Q: A tyrosine on one of the target's strands meets a phenylalanine of the starting binder. What are these proteins?

A: The target is a bacterial DUF4468 domain-containing protein, and the binder is a 63-residue minibinder with two helices. All structures and effects here are computed, not measured, and each outcome rests on how a predicted interface scores.

Q: The target sequence is MKTFLITLVAIFIMPSAYAKSPPQWLYNAIKVSNPNELAYFVQVSDSCPFTSDEINEITEGVLIRSRIKPLKDDIFVSGRIYLNLGISCVKLDGSSQVFAIKSAFGRYEPTPAIIYDYPFGFNGIGPKEYILTNFKSSTERAITAFVKSNFNL

The starting binder, our initial baseline, is MESFIEKLQELFERFEAELRDLISQFLKKNGGPSDVLDLFKEIQRRQQQFLKEVADLIREERR

The first trial puts alanine in place of Leu8, arginine in place of Gly31, proline in place of Gln44 and arginine in place of Ala55. Gln44 hydrogen-bonds to target Ile87 and Ser88; the others make only glancing contact. What happens?

A: The set is predicted to be damaging, and no reliable pose emerges. Proline may disrupt the second helix, though no change is isolated.

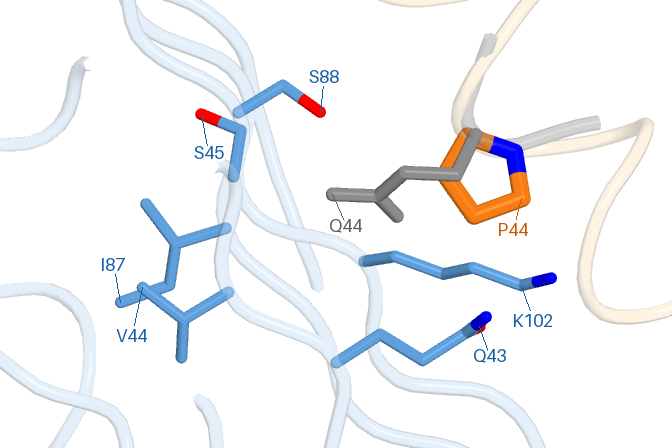
Proline in place of Gln44 near target Ile87 and Ser88, with the old side chain gray, the new orange and target residues blue. The close-ups each come from a single predicted structure, whose polar contacts are dashed; the discussion ignores those that don't recur across predictions.

Q: What about isoleucine in place of Lys41, which grazes target Gln43, and phenylalanine in place of Ile58, which rests on target Leu92 and Ile125?

A: The pair is inferior by the score. Its placement is uncertain, so contacts cannot say why.

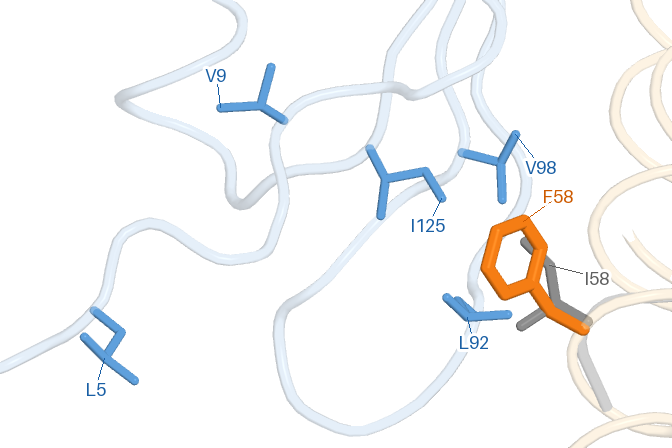
Phenylalanine in place of Ile58, near target Leu92 and Ile125.

Q: Next is isoleucine in place of Leu37, against target Phe76, and threonine in place of Phe40, against target Phe41, Tyr82 and Ile115.

A: This is predicted to be harmful, with no trustworthy pose. Threonine may be too small for that aromatic patch.

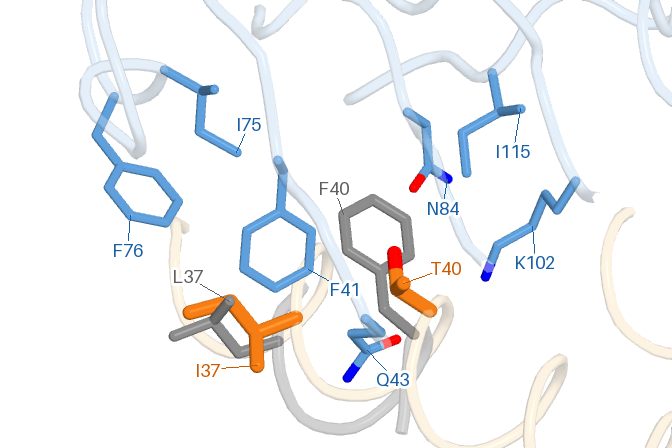
Threonine in place of Phe40 and isoleucine in place of Leu37, near target Phe41 and Phe76.

Q: And tyrosine in place of Phe40 alone, on that same patch?

A: The modelled interaction gets stronger, making this the baseline. Tyr40 keeps the packing and a backbone hydrogen bond to target Gln43, while adding contact with target Asn84 and a hydrogen bond to Tyr82. Its hydroxyl probably suits the patch's polar edge.

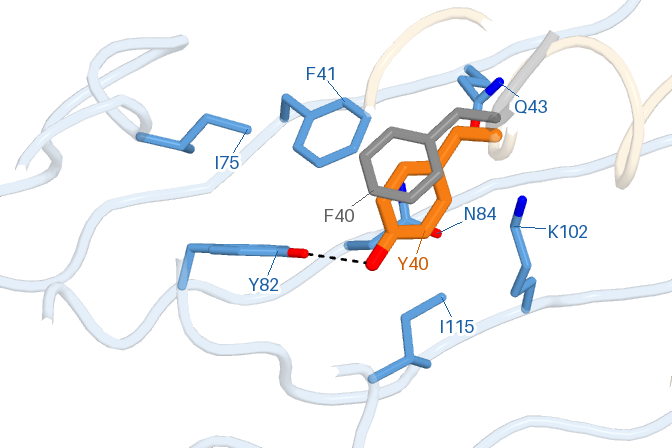
Tyrosine in place of Phe40, near target Phe41, Tyr82 and Asn84.

Q: What comes of alanine in place of Val36, touching target Phe76 and Tyr108, and glutamine in place of Ile58, touching target Leu92?

A: They are expected to reduce affinity sharply. The pose is unreliable, but lost hydrophobic packing is a plausible cause.

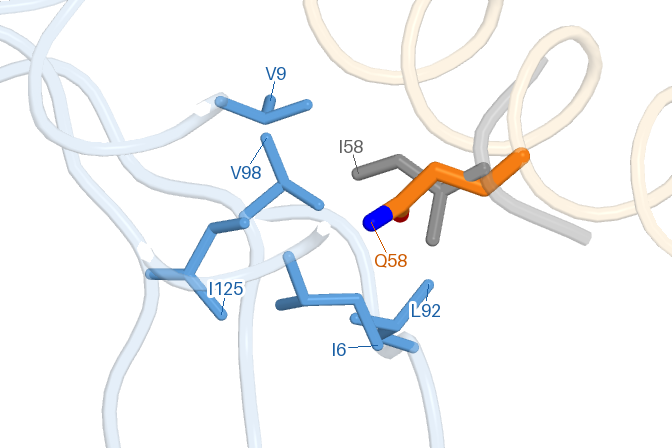
Glutamine in place of Ile58, laid onto the earlier pose near target Leu92.

Q: Now take tyrosine in place of Leu27, which brushes target Pro112 and Ala113, and arginine in place of Gln47, which hydrogen-bonds to target Ser88 and touches Ala100.

A: The pair is predicted to be advantageous and is kept. Tyr27 lies against target Pro112 and Ile114 and hydrogen-bonds to the Ile115 backbone. Arg47 gives up the hydrogen bond but extends to target Lys102. Either longer side chain may help by covering more surface.

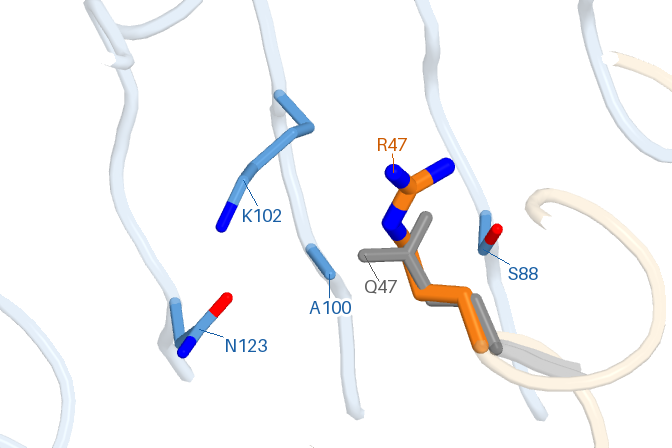
Arginine in place of Gln47, near target Ser88, Ala100 and Lys102.

Q: How about phenylalanine in place of Ile58, on target Leu92 and Ile125, with histidine in place of Arg62, which forms a salt bridge with target Asp93?

A: The modelled interaction gets much weaker. Phe58 keeps the same partners, but His62 holds none. Being shorter and mostly neutral, histidine is probably a poor match for the aspartate.

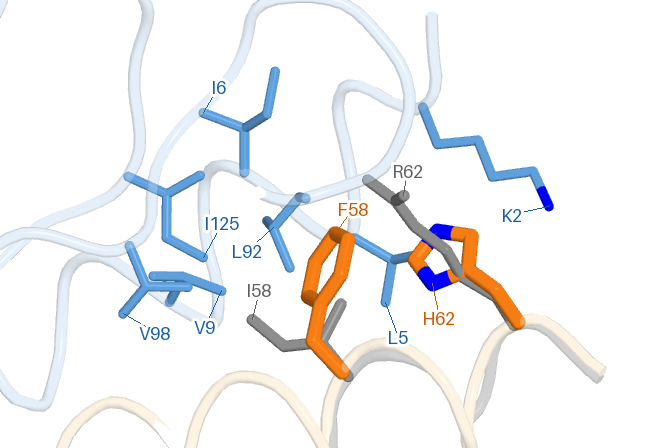
Phenylalanine in place of Ile58 and histidine in place of Arg62, near target Leu92 and Ile125.

Q: Consider phenylalanine in place of Val36, tryptophan in place of Gln48, isoleucine in place of Leu51 and tryptophan in place of Ile58. On the target, Val36 touches Ala113; Gln48 hydrogen-bonds to Ser45, Ser47 and Cys89; Leu51 covers Ser88 to Val90 and Val98 to Ala100; and Ile58 touches Leu92 and Ile125.

A: This design is far inferior by the score. Ile51 keeps its partners and the new rings all find contacts, but Trp48 loses the hydrogen bonds. That loss or the added bulk may be responsible.

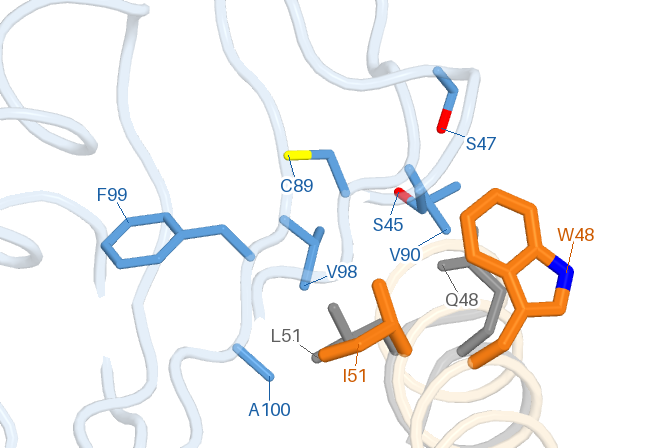
Isoleucine in place of Leu51 and tryptophan in place of Gln48, near target Ser45, Val90 and Val98.

Q: Then comes phenylalanine in place of Ile5, isoleucine in place of Phe26, phenylalanine in place of Tyr40 and glutamine in place of Arg62. The old residues meet target Val9, Pro112 and Ala113, the Tyr82 patch, and Asp93, respectively.

A: These are predicted to be very damaging, and the binder finds no dependable position. Removing both the hydroxyl at 40 and the charge at 62 likely contributes.

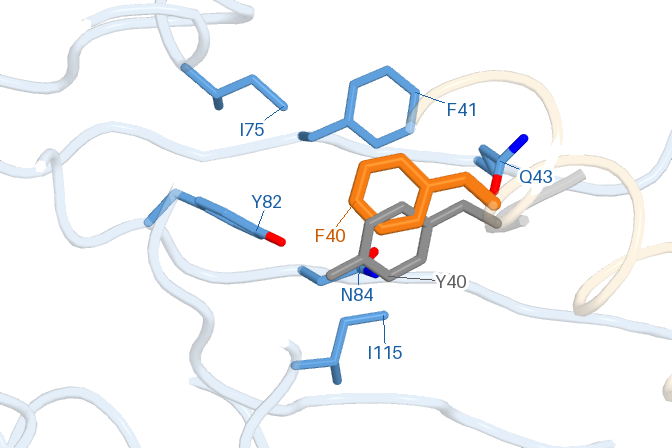
Phenylalanine in place of Tyr40, near target Tyr82 and Asn84.

Q: What of lysine in place of Pro33, against target Phe76 and Tyr108, and leucine in place of Val36, against target Ala113?

A: They are expected to enhance affinity, and both join the baseline. Lys33 stays on target Phe76, while Leu36 spans Tyr108 and Ala113. Leucine may fill the space better, and both newcomers generally favor helices.

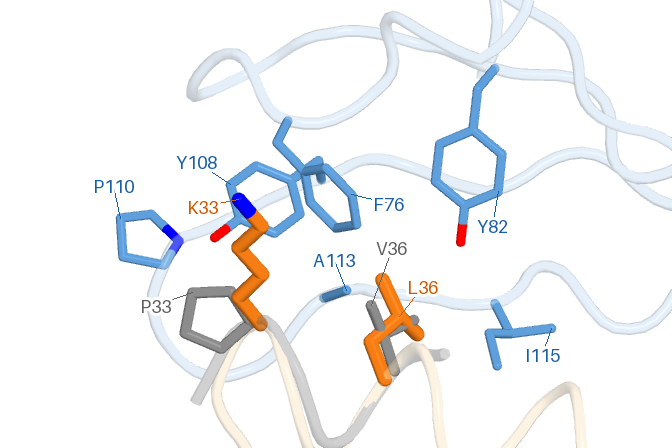
Leucine in place of Val36 and lysine in place of Pro33, near target Phe76, Tyr108 and Ala113.

Q: Take glutamine in place of Leu37, threonine in place of Ala55, lysine in place of Arg59 and aspartate in place of Glu61. Leu37 touches target Phe76, Ala55 skims target Val90 and Leu92, Arg59 hydrogen-bonds to the target's Lys91 backbone, and Glu61 has no lasting partner.

A: The combination is predicted to be very harmful. Thr55 packs more closely, but Lys59 loses the hydrogen bond, perhaps because it lacks arginine's reach.

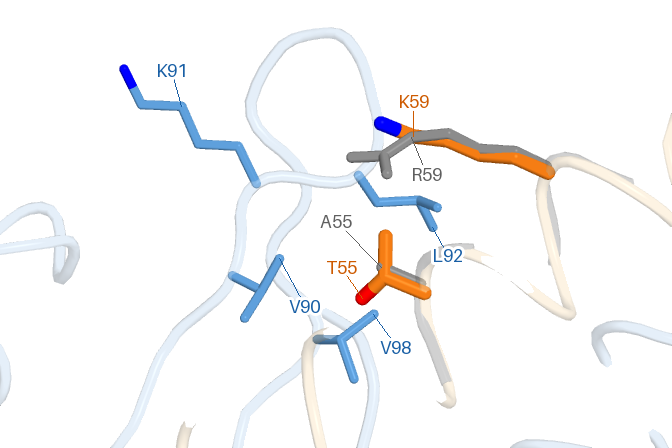
Threonine in place of Ala55 and lysine in place of Arg59, near target Val90, Lys91 and Leu92.

Q: And glycine in place of Asn30, on target Thr111, with asparagine in place of Gln48, bonded to target Ser45, Ser47 and Cys89?

A: Both together are predicted to be tolerated, and the baseline stands. Gly30 makes little contact, while Asn48 hydrogen-bonds to target Ser88 instead, which may compensate.

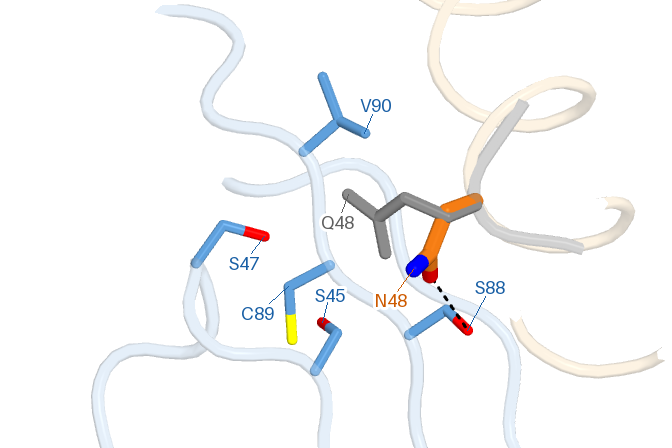
Asparagine in place of Gln48, near target Ser45, Ser47 and Ser88.

Q: What follows from histidine in place of Leu8, touching target Val9, and valine in place of Gly32, just reaching target Pro110 and Thr111?

A: The modelled interaction gets far weaker. His8 has no stable contact and Val32 gains none. Valine might strain a loop that needs glycine's flexibility.

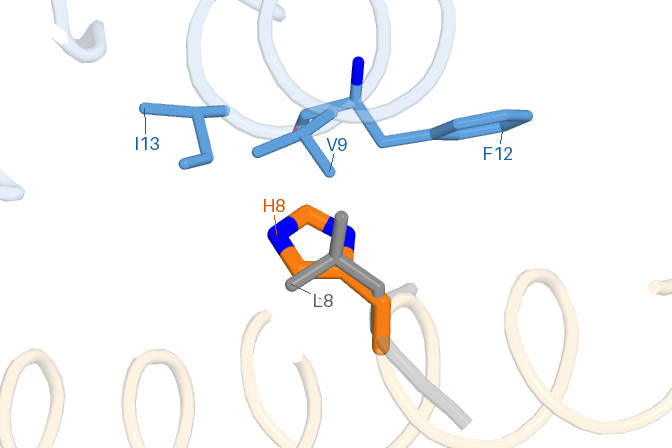
Histidine in place of Leu8, near target Val9 and Phe12.

Q: Next are alanine in place of Ile5, glutamine in place of Leu8, glutamate in place of Leu37 and glutamate in place of Ile43. Leu8 touches target Val9 and Leu37 target Phe76; neither isoleucine has a regular partner.

A: This set is superior by the score and is carried forward. Gln8 meets target Ile11 and Phe12, Glu37 stays on Phe76, and Glu43 forms a salt bridge with target Lys102. That charge pairing is an attractive explanation, though not isolated.

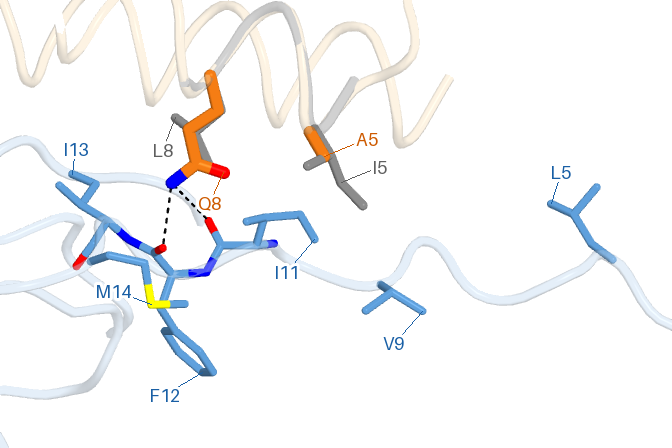
Glutamine in place of Leu8 and alanine in place of Ile5, near target Ile11 and Phe12.

Q: Consider glutamate in place of Lys33, glutamine in place of Glu43, tyrosine in place of Arg47 and aspartate in place of Ala55. Lys33 touches target Phe76 and Tyr108, Glu43 and Arg47 both meet target Lys102, and Ala55 grazes target Val90, Leu92 and Val98.

A: A large reduction in affinity is expected, without a credible pose. Losing the salt bridge or placing a charge beside hydrophobic residues could explain it.

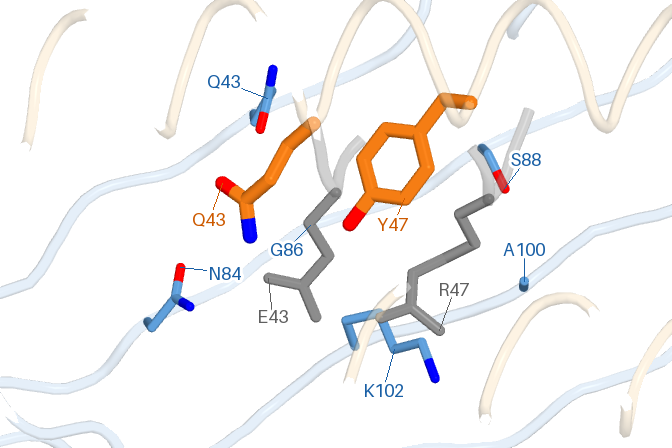
Tyrosine in place of Arg47 and glutamine in place of Glu43, near target Ser88 and Lys102.

Q: What about methionine in place of Phe4 and methionine in place of Glu61, where neither original holds a contact?

A: They are predicted to be highly damaging. Neither methionine engages the target, and binder Phe26, Tyr27 and Leu39 lose contacts around target Pro112 and Ile115. Local contacts do not explain this.

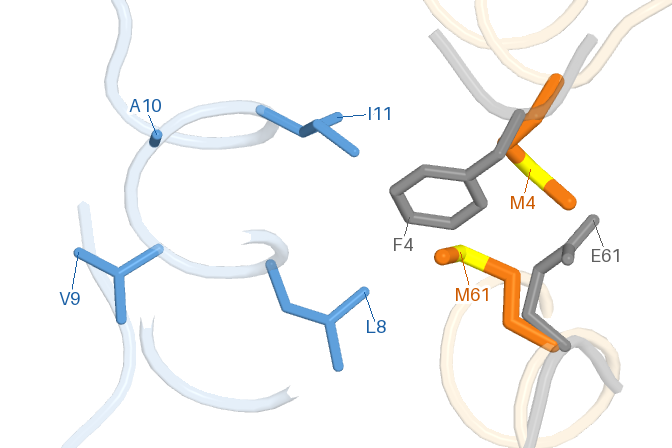
Methionine in place of Phe4 and of Glu61, near target Leu8 and Ile11.

Q: Now take tyrosine in place of Phe26, histidine in place of Glu37, valine in place of Tyr40 and isoleucine in place of Arg62. The originals meet target Pro112 and Ala113, Phe76, the Tyr82 patch, and Asp93, respectively.

A: The result is inferior by the score. Tyr26 gains a hydrogen bond to the target's Ala113 backbone, but Val40 loses target Tyr82 and Asn84, and Ile62 loses the salt bridge. The losses probably outweigh the gain.

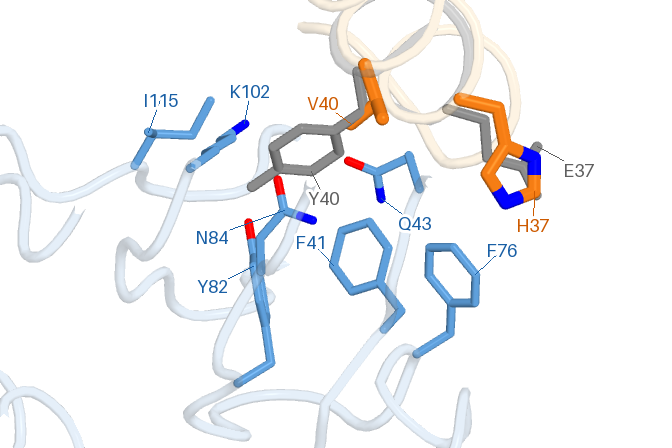
Valine in place of Tyr40 and histidine in place of Glu37, near target Phe41, Phe76 and Tyr82.

Q: And arginine in place of Glu61, which has no consistent partner?

A: It is predicted to be harmless, leaving the baseline unchanged. Arg61 has no partner either, so charge there seems unimportant.

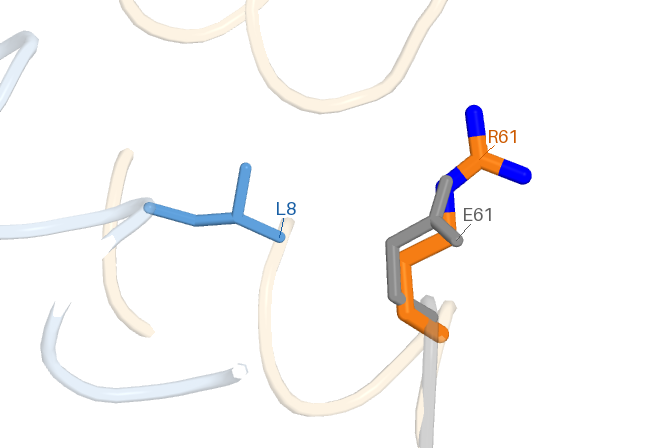
Arginine in place of Glu61, near target Leu8.

Q: How about lysine in place of Glu2, valine in place of Gln44, asparagine in place of Gln48 and arginine in place of Lys52? Glu2 is free, Gln44 meets target Gln43 and the Ile87 backbone, Gln48 bonds to target Ser45, Ser47 and Cys89, and Lys52 touches target Val90.

A: The modelled interaction is about the same, so none is kept. Val44 retains target Gln43 but loses the hydrogen bond, Asn48 again finds Ser88, and Arg52 stays on Val90. These positions appear adaptable.

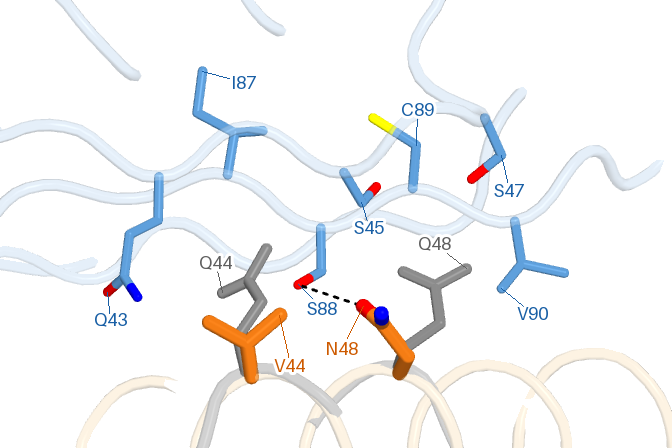
Asparagine in place of Gln48 and valine in place of Gln44, near target Gln43, Ile87 and Ser88.

Q: Which design is best overall?

A: The one from trial 14, far superior to the start by the score and with a confidently predicted interface: MESFAEKQQELFERFEAELRDLISQFYKKNGGKSDLEDLYKEEQRRRQQFLKEVADLIREERR

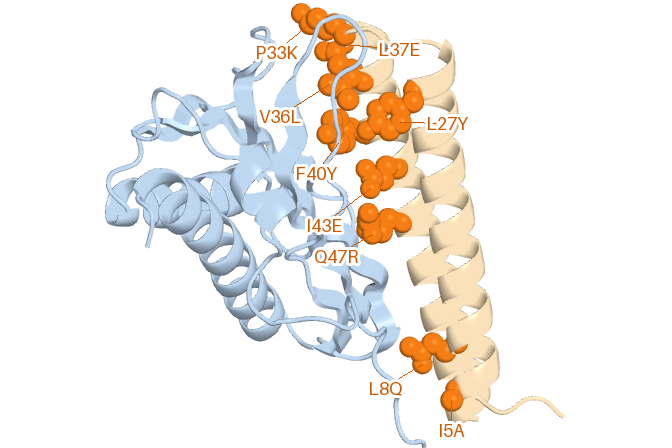
The final complex, with the target pale blue, the binder pale orange and side chains that differ from the start as orange spheres.

Q: What does this target want from a binder?

A: The predictions favor tyrosine at binder position 40, packing against target Phe41 and hydrogen-bonding to Tyr82; this is the only gain traced to a single change. They also favor aliphatic Leu51 and Ile58 over the strands bearing target Val90, Leu92 and Val98, with binder Phe26, Tyr27 and Leu36 around target Tyr108, Pro112 and Ala113.

Among polar residues, they favor binder Glu43 opposite target Lys102, Arg62 opposite Asp93, Arg59 at the Lys91 backbone and an amide at 48. Long side chains at 33 and 47 accompany a predicted gain, while 44, 52 and 61 allow some variety.

On the less direct evidence of combined changes, the predictions argue against small residues at 40, aromatic or polar ones at 58, losing either salt bridge, valine at 32 and proline in the middle of the second helix.